User: The target is a protein phosphatase from Gammaproteobacteria.

Target sequence: MEHPFDYLELNTGTLMFTPCPGTKDASLSDSIGQLKAAGAAAVITLMPTHELEQNDVAHIGVICEELGLEWYQLPIEDDCAPEQAFETAFADDKTAILALLQAGKKVAIHCKGGSGRTGLVAAILMTQLGYDKTEAQALVQQLRPKTLCHPVHQSYFATFKG

Starting binder: SLAERVLQGDGLAGLTLRQKEPDGSTVDLRVTRAEILERKERSGGQVRLRQRIRIASGEVLEPVAQVERETERFYFAVKAADYVYPPTLVQ

Backbone model:
Amino acid sequence: MEHPFDYLELNTGTLMFTPCPGTKDASLSDSIGQLKAAGAAAVITLMPTHELEQNDVAHIGVICEELGLEWYQLPIEDDCAPEQAFETAFADDKTAILALLQAGKKVAIHCKGGSGRTGLVAAILMTQLGYDKTEAQALVQQLRPKTLCHPVHQSYFATFKG
Amino acid sequence: SLAERVLQGDGLAGLTLRQKEPDGSTVDLRVTRAEILERKERSGGQVRLRQRIRIASGEVLEPVAQVERETERFYFAVKAADYVYPPTLVQ
């Protein structure tokens, strides 16, 4: 069973947009294995732990680490703007994530559906790599047209200063 | 607390992991020795560990653990590629 994903090629490095591993046709471990086989060096999870538990995928982090993938959790509550949990995690992990992309690595990024929160954070990361906000939004929306359609995500991105 | 016990320098030593097999049976992996190989602190009281353990059978394993201090949640992986049922800590 295949786990779906799409590449967004950057000037350096690649983002892989994907829905939550283990919530489609493939199991959690098979999904992570497929992302690794596709070249992912890391997985970014945007779901809080309670949401991971609700979907029976709370072991995603230990599975990533066991398979040799770096795992970063930058939690955003569904249908909400990023809050303190995201800000703290992003401050802690931003440098490591950006270093992987700047080294030409592939980094998978997901929420539940792989679109709203995923596209928001992908656009944020791209601004930290030198893209202006309009360019980042346009590139992400080519893959995920509904990105930044939620007003709270629009407002957050518009005011994000990095 | 159990979280503090798991995070101590001797790790899982003296504790038991319960592994559920694909056929529905369970195996208790009684840890006789352990060494923490890596420790990573993350936001929100999350700690990630890699350990080398010896279990009662004499087998050596390298489990990965995630401990959520604030909620006292524990997640373990020993062999991720074949995981149907991740192991749990016996209390």

Advisor: All structures and outcomes here are computed predictions, untested by experiment.

User: Say what the binder swap K40->R does to the interaction with the target.

Advisor: It is predicted to tighten the interaction. On binder strand 2, K40 forms salt bridges with target E65 and E70, while R40 keeps only the E65 bridge. Elsewhere, binder S43 settles against target T88 and binder K79 and V84 against target E66, though binder A80 leaves target L67. The gain may come from these wider adjustments. This becomes the working design.

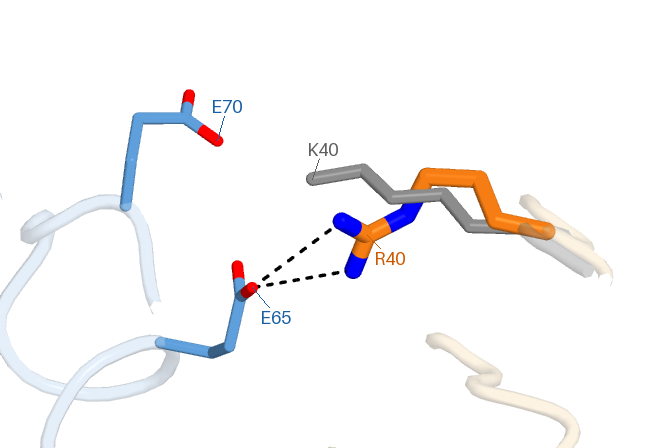
K40->R with target E65 and E70, showing the old side chain in gray, the new one in orange and target residues in blue. Dashes in these pictures mark polar contacts in a single prediction; a bond that most other predictions lack is treated as absent in the text.

User: What happens to binding if we go with E62->P?

Advisor: Predicted binding gets much weaker. Binder E62 sits in a loop and only grazes target E66, yet with proline the binder cannot be placed reliably on the target. Proline restricts the backbone, so it may distort the loop. The working design keeps E62.

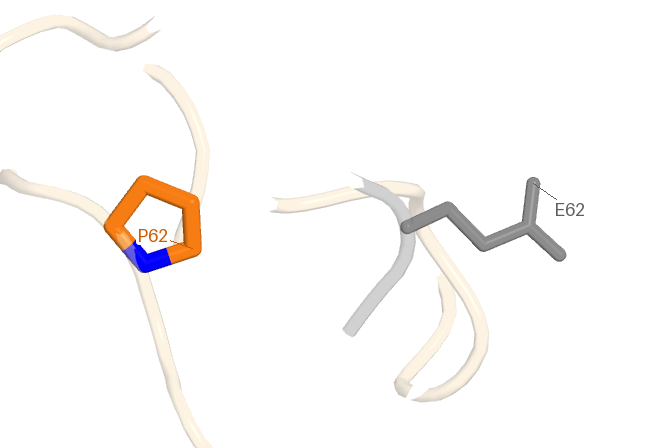
E62->P laid onto the earlier design's pose, with no target residue near enough to draw.

User: What consequence does R40->F have for binding to the target?

Advisor: Binding is expected to become far weaker. The salt bridge to target E65 disappears, and F40 finds no lasting partner. Binder S43, Q66 and K79 also lose their packing against target T88, W71 and E66, respectively. Since lysine and arginine both pair with E65, this position seems to need a positive charge. R40 stays.

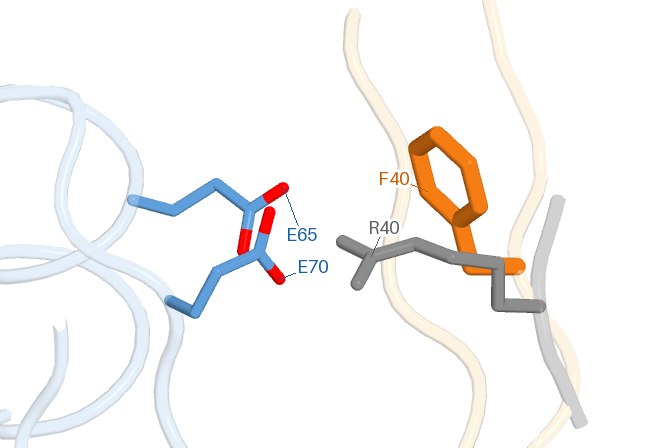
R40->F with target E65 and E70.

User: Say what R42->I does to the interaction.

Advisor: It loosens the modelled interaction greatly. R42, on binder strand 2, forms a salt bridge with target D93, whereas the short, nonpolar isoleucine holds no stable contact. Binder S43 picks up a hydrogen bond to D93, but binder R48 lets go of target W71, and binder E38 ends up near the similarly charged target E65. Lost attraction and new repulsion may both contribute. R42 stays.

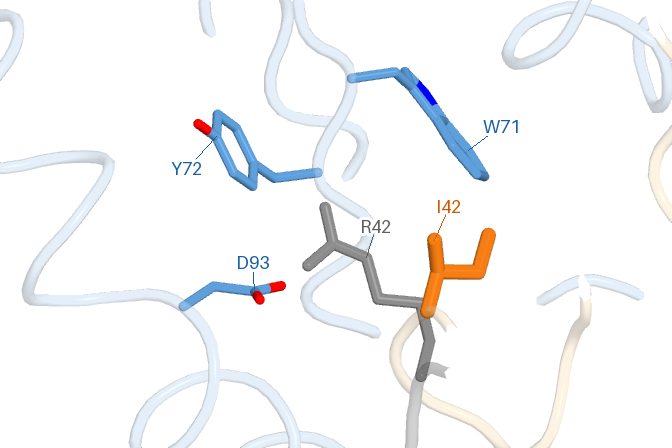
R42->I with target W71, Y72 and D93.

User: What happens if we go with P87->M?

Advisor: Predicted binding improves. P87, on binder strand 7, only brushes target H59, while M87 hydrogen-bonds to it through the backbone. Binder V64 also gains a backbone hydrogen bond to target E66, and binder V84 meets target I63. Replacing proline frees a backbone NH and relaxes the chain's geometry, which may matter more than the methionine side chain itself. The working design now carries R40 and M87.

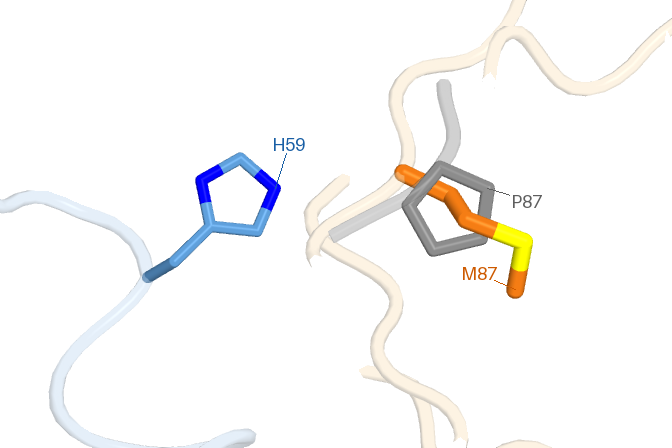
P87->M with target H59.

User: What consequence does P86->D have for binding?

Advisor: Essentially none is predicted. On binder strand 7, aspartate rests against target H59 as proline does, and binder K79 trades its packing against target E66 for a backbone hydrogen bond. The added charge appears to bring no advantage, so the working design keeps P86.

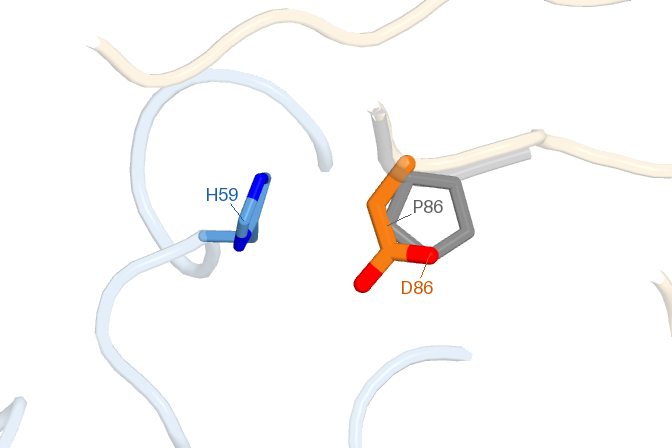
P86->D with target H59.

User: Say what P63->K does to the interaction.

Advisor: Nothing notable; the computed interaction holds. Either residue in this binder loop only skims target E66. Lysine could in principle pair with that glutamate, but no salt bridge appears. P63 stays.

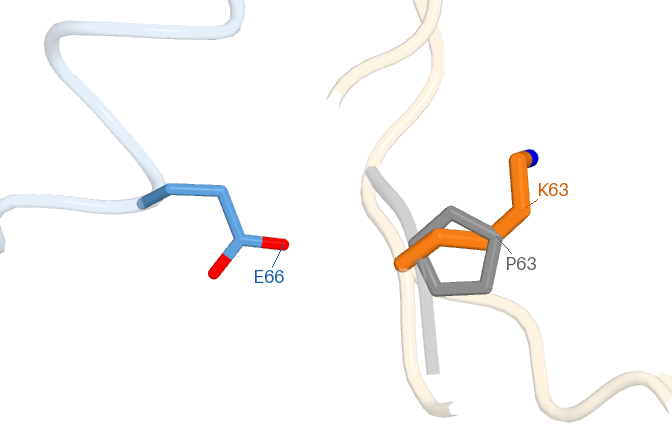
P63->K with target E66.

User: What happens to binding in a design with R48->N?

Advisor: It gets weaker in the prediction. From binder strand 3, R48 forms a salt bridge with target E65, lies against target W71 and hydrogen-bonds to the W71 backbone. Asparagine manages only a hydrogen bond to E65, probably because it lacks both reach and charge. Binder R42 moves over to W71 but gives up its bridge to target D93. R48 stays.

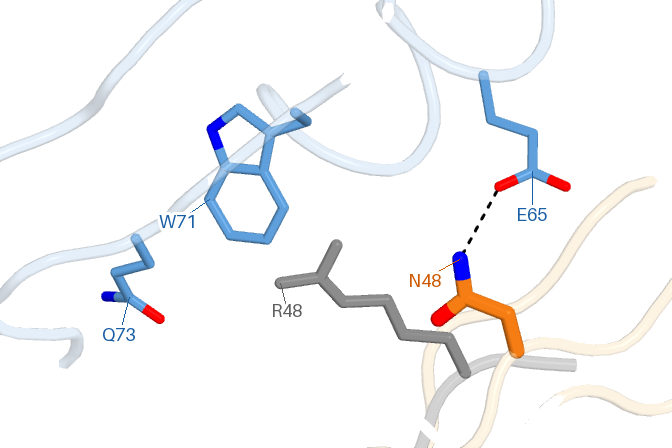
R48->N with target E65, W71 and Q73.

User: What consequence does the swap K79->G have?

Advisor: Very little; predicted binding is about the same. K79, on binder strand 6, leans on target E66, and glycine instead makes a backbone hydrogen bond to it. Binder V64 loses its own backbone bond to E66, so the changes may offset each other. The working design keeps K79.

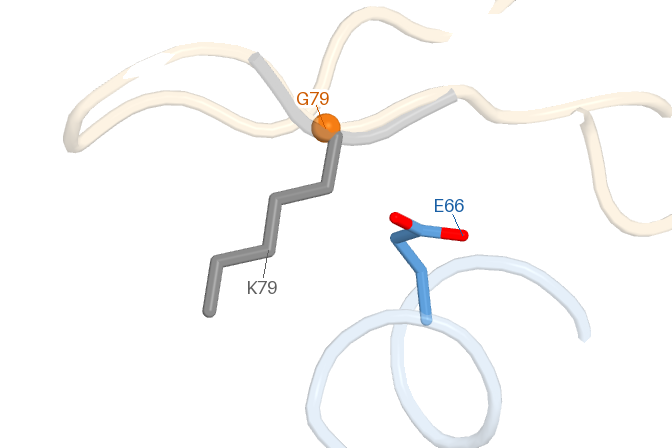
K79->G with target E66.

User: Say what A65->K does to the interaction.

Advisor: It is expected to loosen it. On binder strand 5, both alanine and lysine make only marginal contact with target V62. Binder R40 gains a salt bridge to target E70, while binder Y75 and K79 lose packing against target E53 and E66, respectively. The contacts at position 65 itself do not explain the decline. A65 stays.

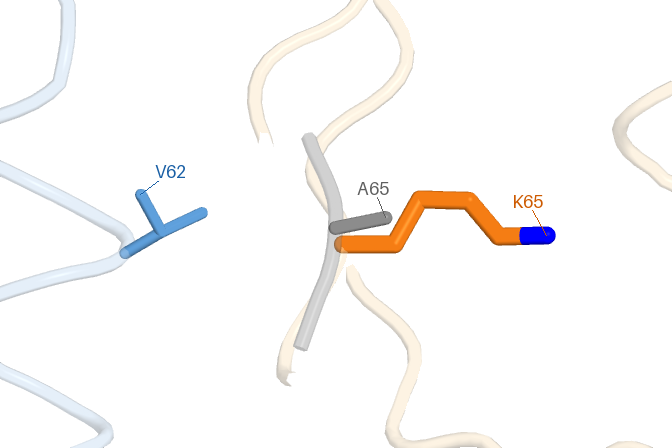
A65->K with target V62.

User: What happens to binding if we go with Y75->T?

Advisor: Modelled binding gets weaker. Y75, on binder strand 6, spreads across target T49, E53, A58, H59 and V62 and hydrogen-bonds to E53. Threonine retains A58, H59 and V62 but loses T49 and E53, presumably because it is too short to span the patch. New contacts from binder R73 to target T49 and binder V84 to target S29 do not make up the difference. Y75 stays.

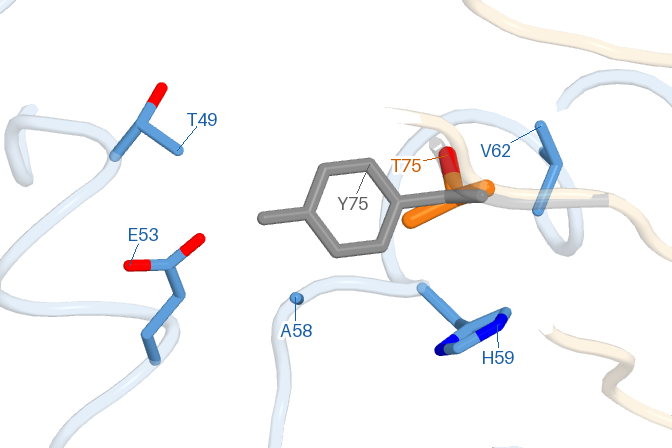
Y75->T with target T49, E53, A58, H59 and V62.

User: What consequence does R48->I have for binding?

Advisor: Binding is predicted to become weaker. Isoleucine sits against target E65, but the salt bridge and the hold on target W71 are gone. Binder R42 shifts to E65 and the W71 backbone, again abandoning target D93. With both a polar and a nonpolar replacement falling short, arginine's combination of length and charge looks important. R48 stays.

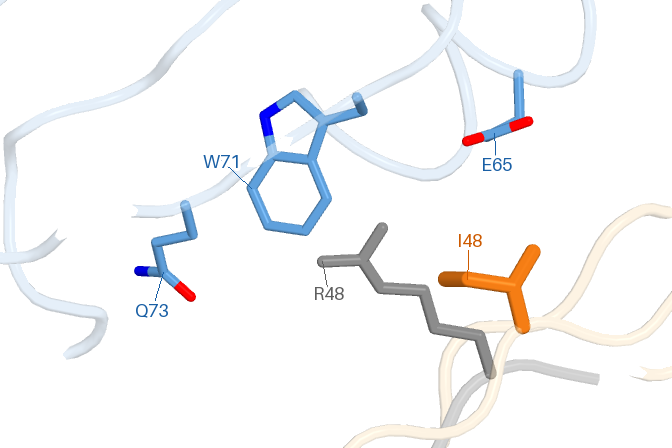
R48->I with target E65, W71 and Q73.

User: Say what Q46->F does to the interaction.

Advisor: It loosens the predicted interaction. Q46, on binder strand 3, hydrogen-bonds to target Q73, whereas phenylalanine lies against target W71. Binder R42 takes over the W71 backbone bond from binder R48 and loses its bridge to target D93. The ring seems to disturb a polar network worth more than the added packing. Q46 stays.

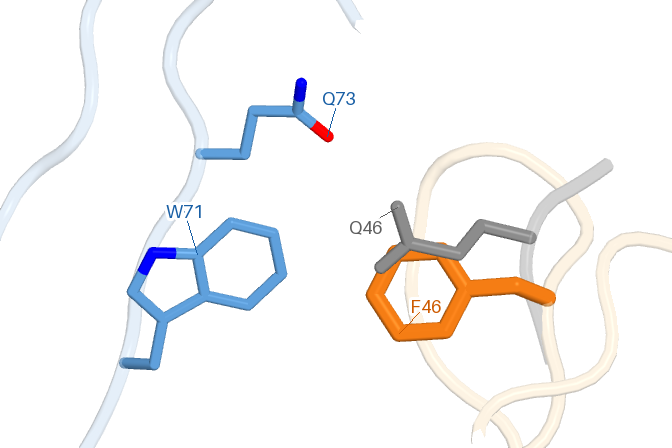
Q46->F with target W71 and Q73.

User: What happens in a design with A77->R?

Advisor: Computed binding gets far weaker. A77, on binder strand 6, nestles against target V62, and with arginine no dependable bound arrangement emerges. A long, charged side chain probably cannot fit where a methyl group meets this target helix. The working design keeps A77.

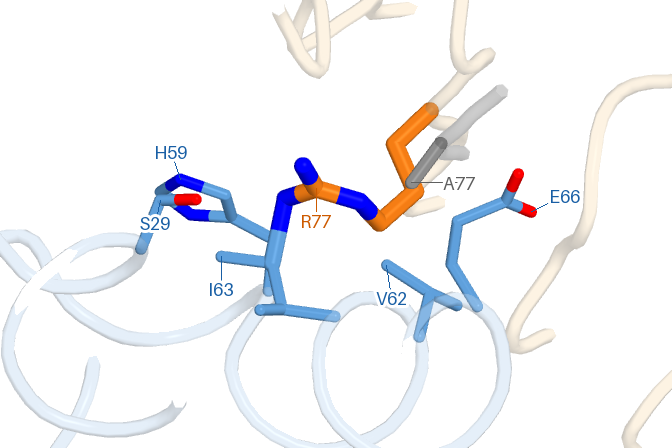
A77->R with target S29, H59, V62, I63 and E66.

User: What consequence does P86->A have for binding?

Advisor: None to speak of; predicted binding is roughly unchanged. Alanine keeps proline's contact with target H59, although binder K79 slips off target E66. Proline, aspartate and alanine all fare alike, suggesting a tolerant position. P86 stays.

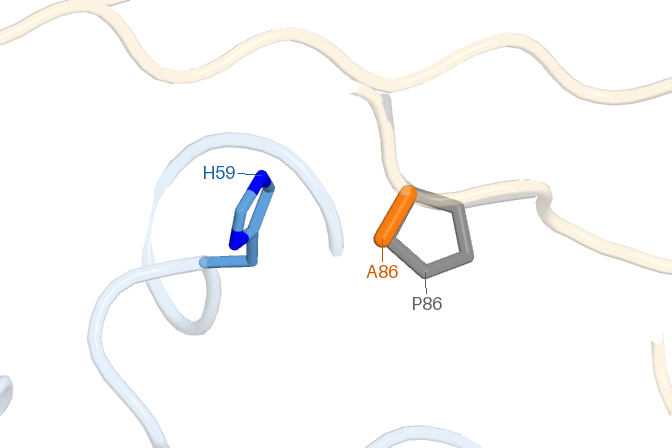
P86->A with target H59.

User: Which design is best overall?

Advisor: It is the one carrying K40->R and P87->M. It is predicted to bind far better than the starting binder, and its interface is modelled with confidence.

Final sequence: SLAERVLQGDGLAGLTLRQKEPDGSTVDLRVTRAEILERRERSGGQVRLRQRIRIASGEVLEPVAQVERETERFYFAVKAADYVYPMTLVQ

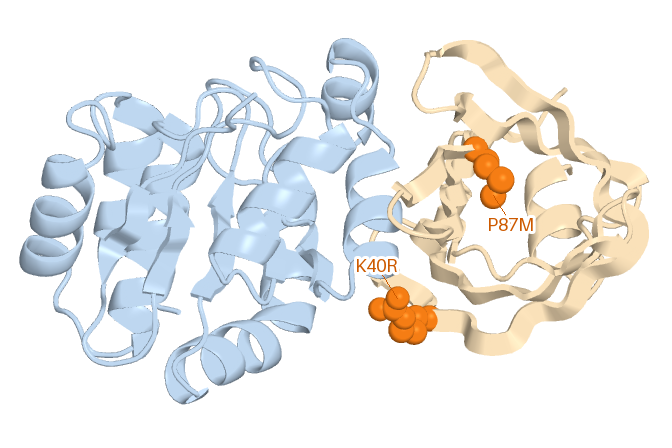
The whole final complex, with the target in pale blue, the binder in pale orange and the side chains from K40->R and P87->M as orange spheres.

User: What does this target want from a binder?

Advisor: The predictions favor long, positive side chains facing the target's acidic residues: binder R40 and R48 at target E65, and binder R42 at target D93. R48 also holds target W71, and nearby a polar binder Q46 suits target Q73.

Against the target's helical surface, they favor a large aromatic that can hydrogen-bond, binder Y75, reaching from target V62 to E53, and a small residue at binder position 77. Binder V64 and V84 add nonpolar packing around target E66, and binder R73 pairs with target E53, though no swap tests these directly. At binder position 87, methionine is preferred to proline, apparently for its backbone bond to target H59.

Binder positions 63, 79 and 86 tolerate the swaps tried. The predictions argue against uncharged replacements for binder R40, R42 and R48, phenylalanine at 46, a short side chain at 75 and a bulky one at 77. They also disfavor proline at 62 and lysine at 65, even though those binder positions hardly meet the target.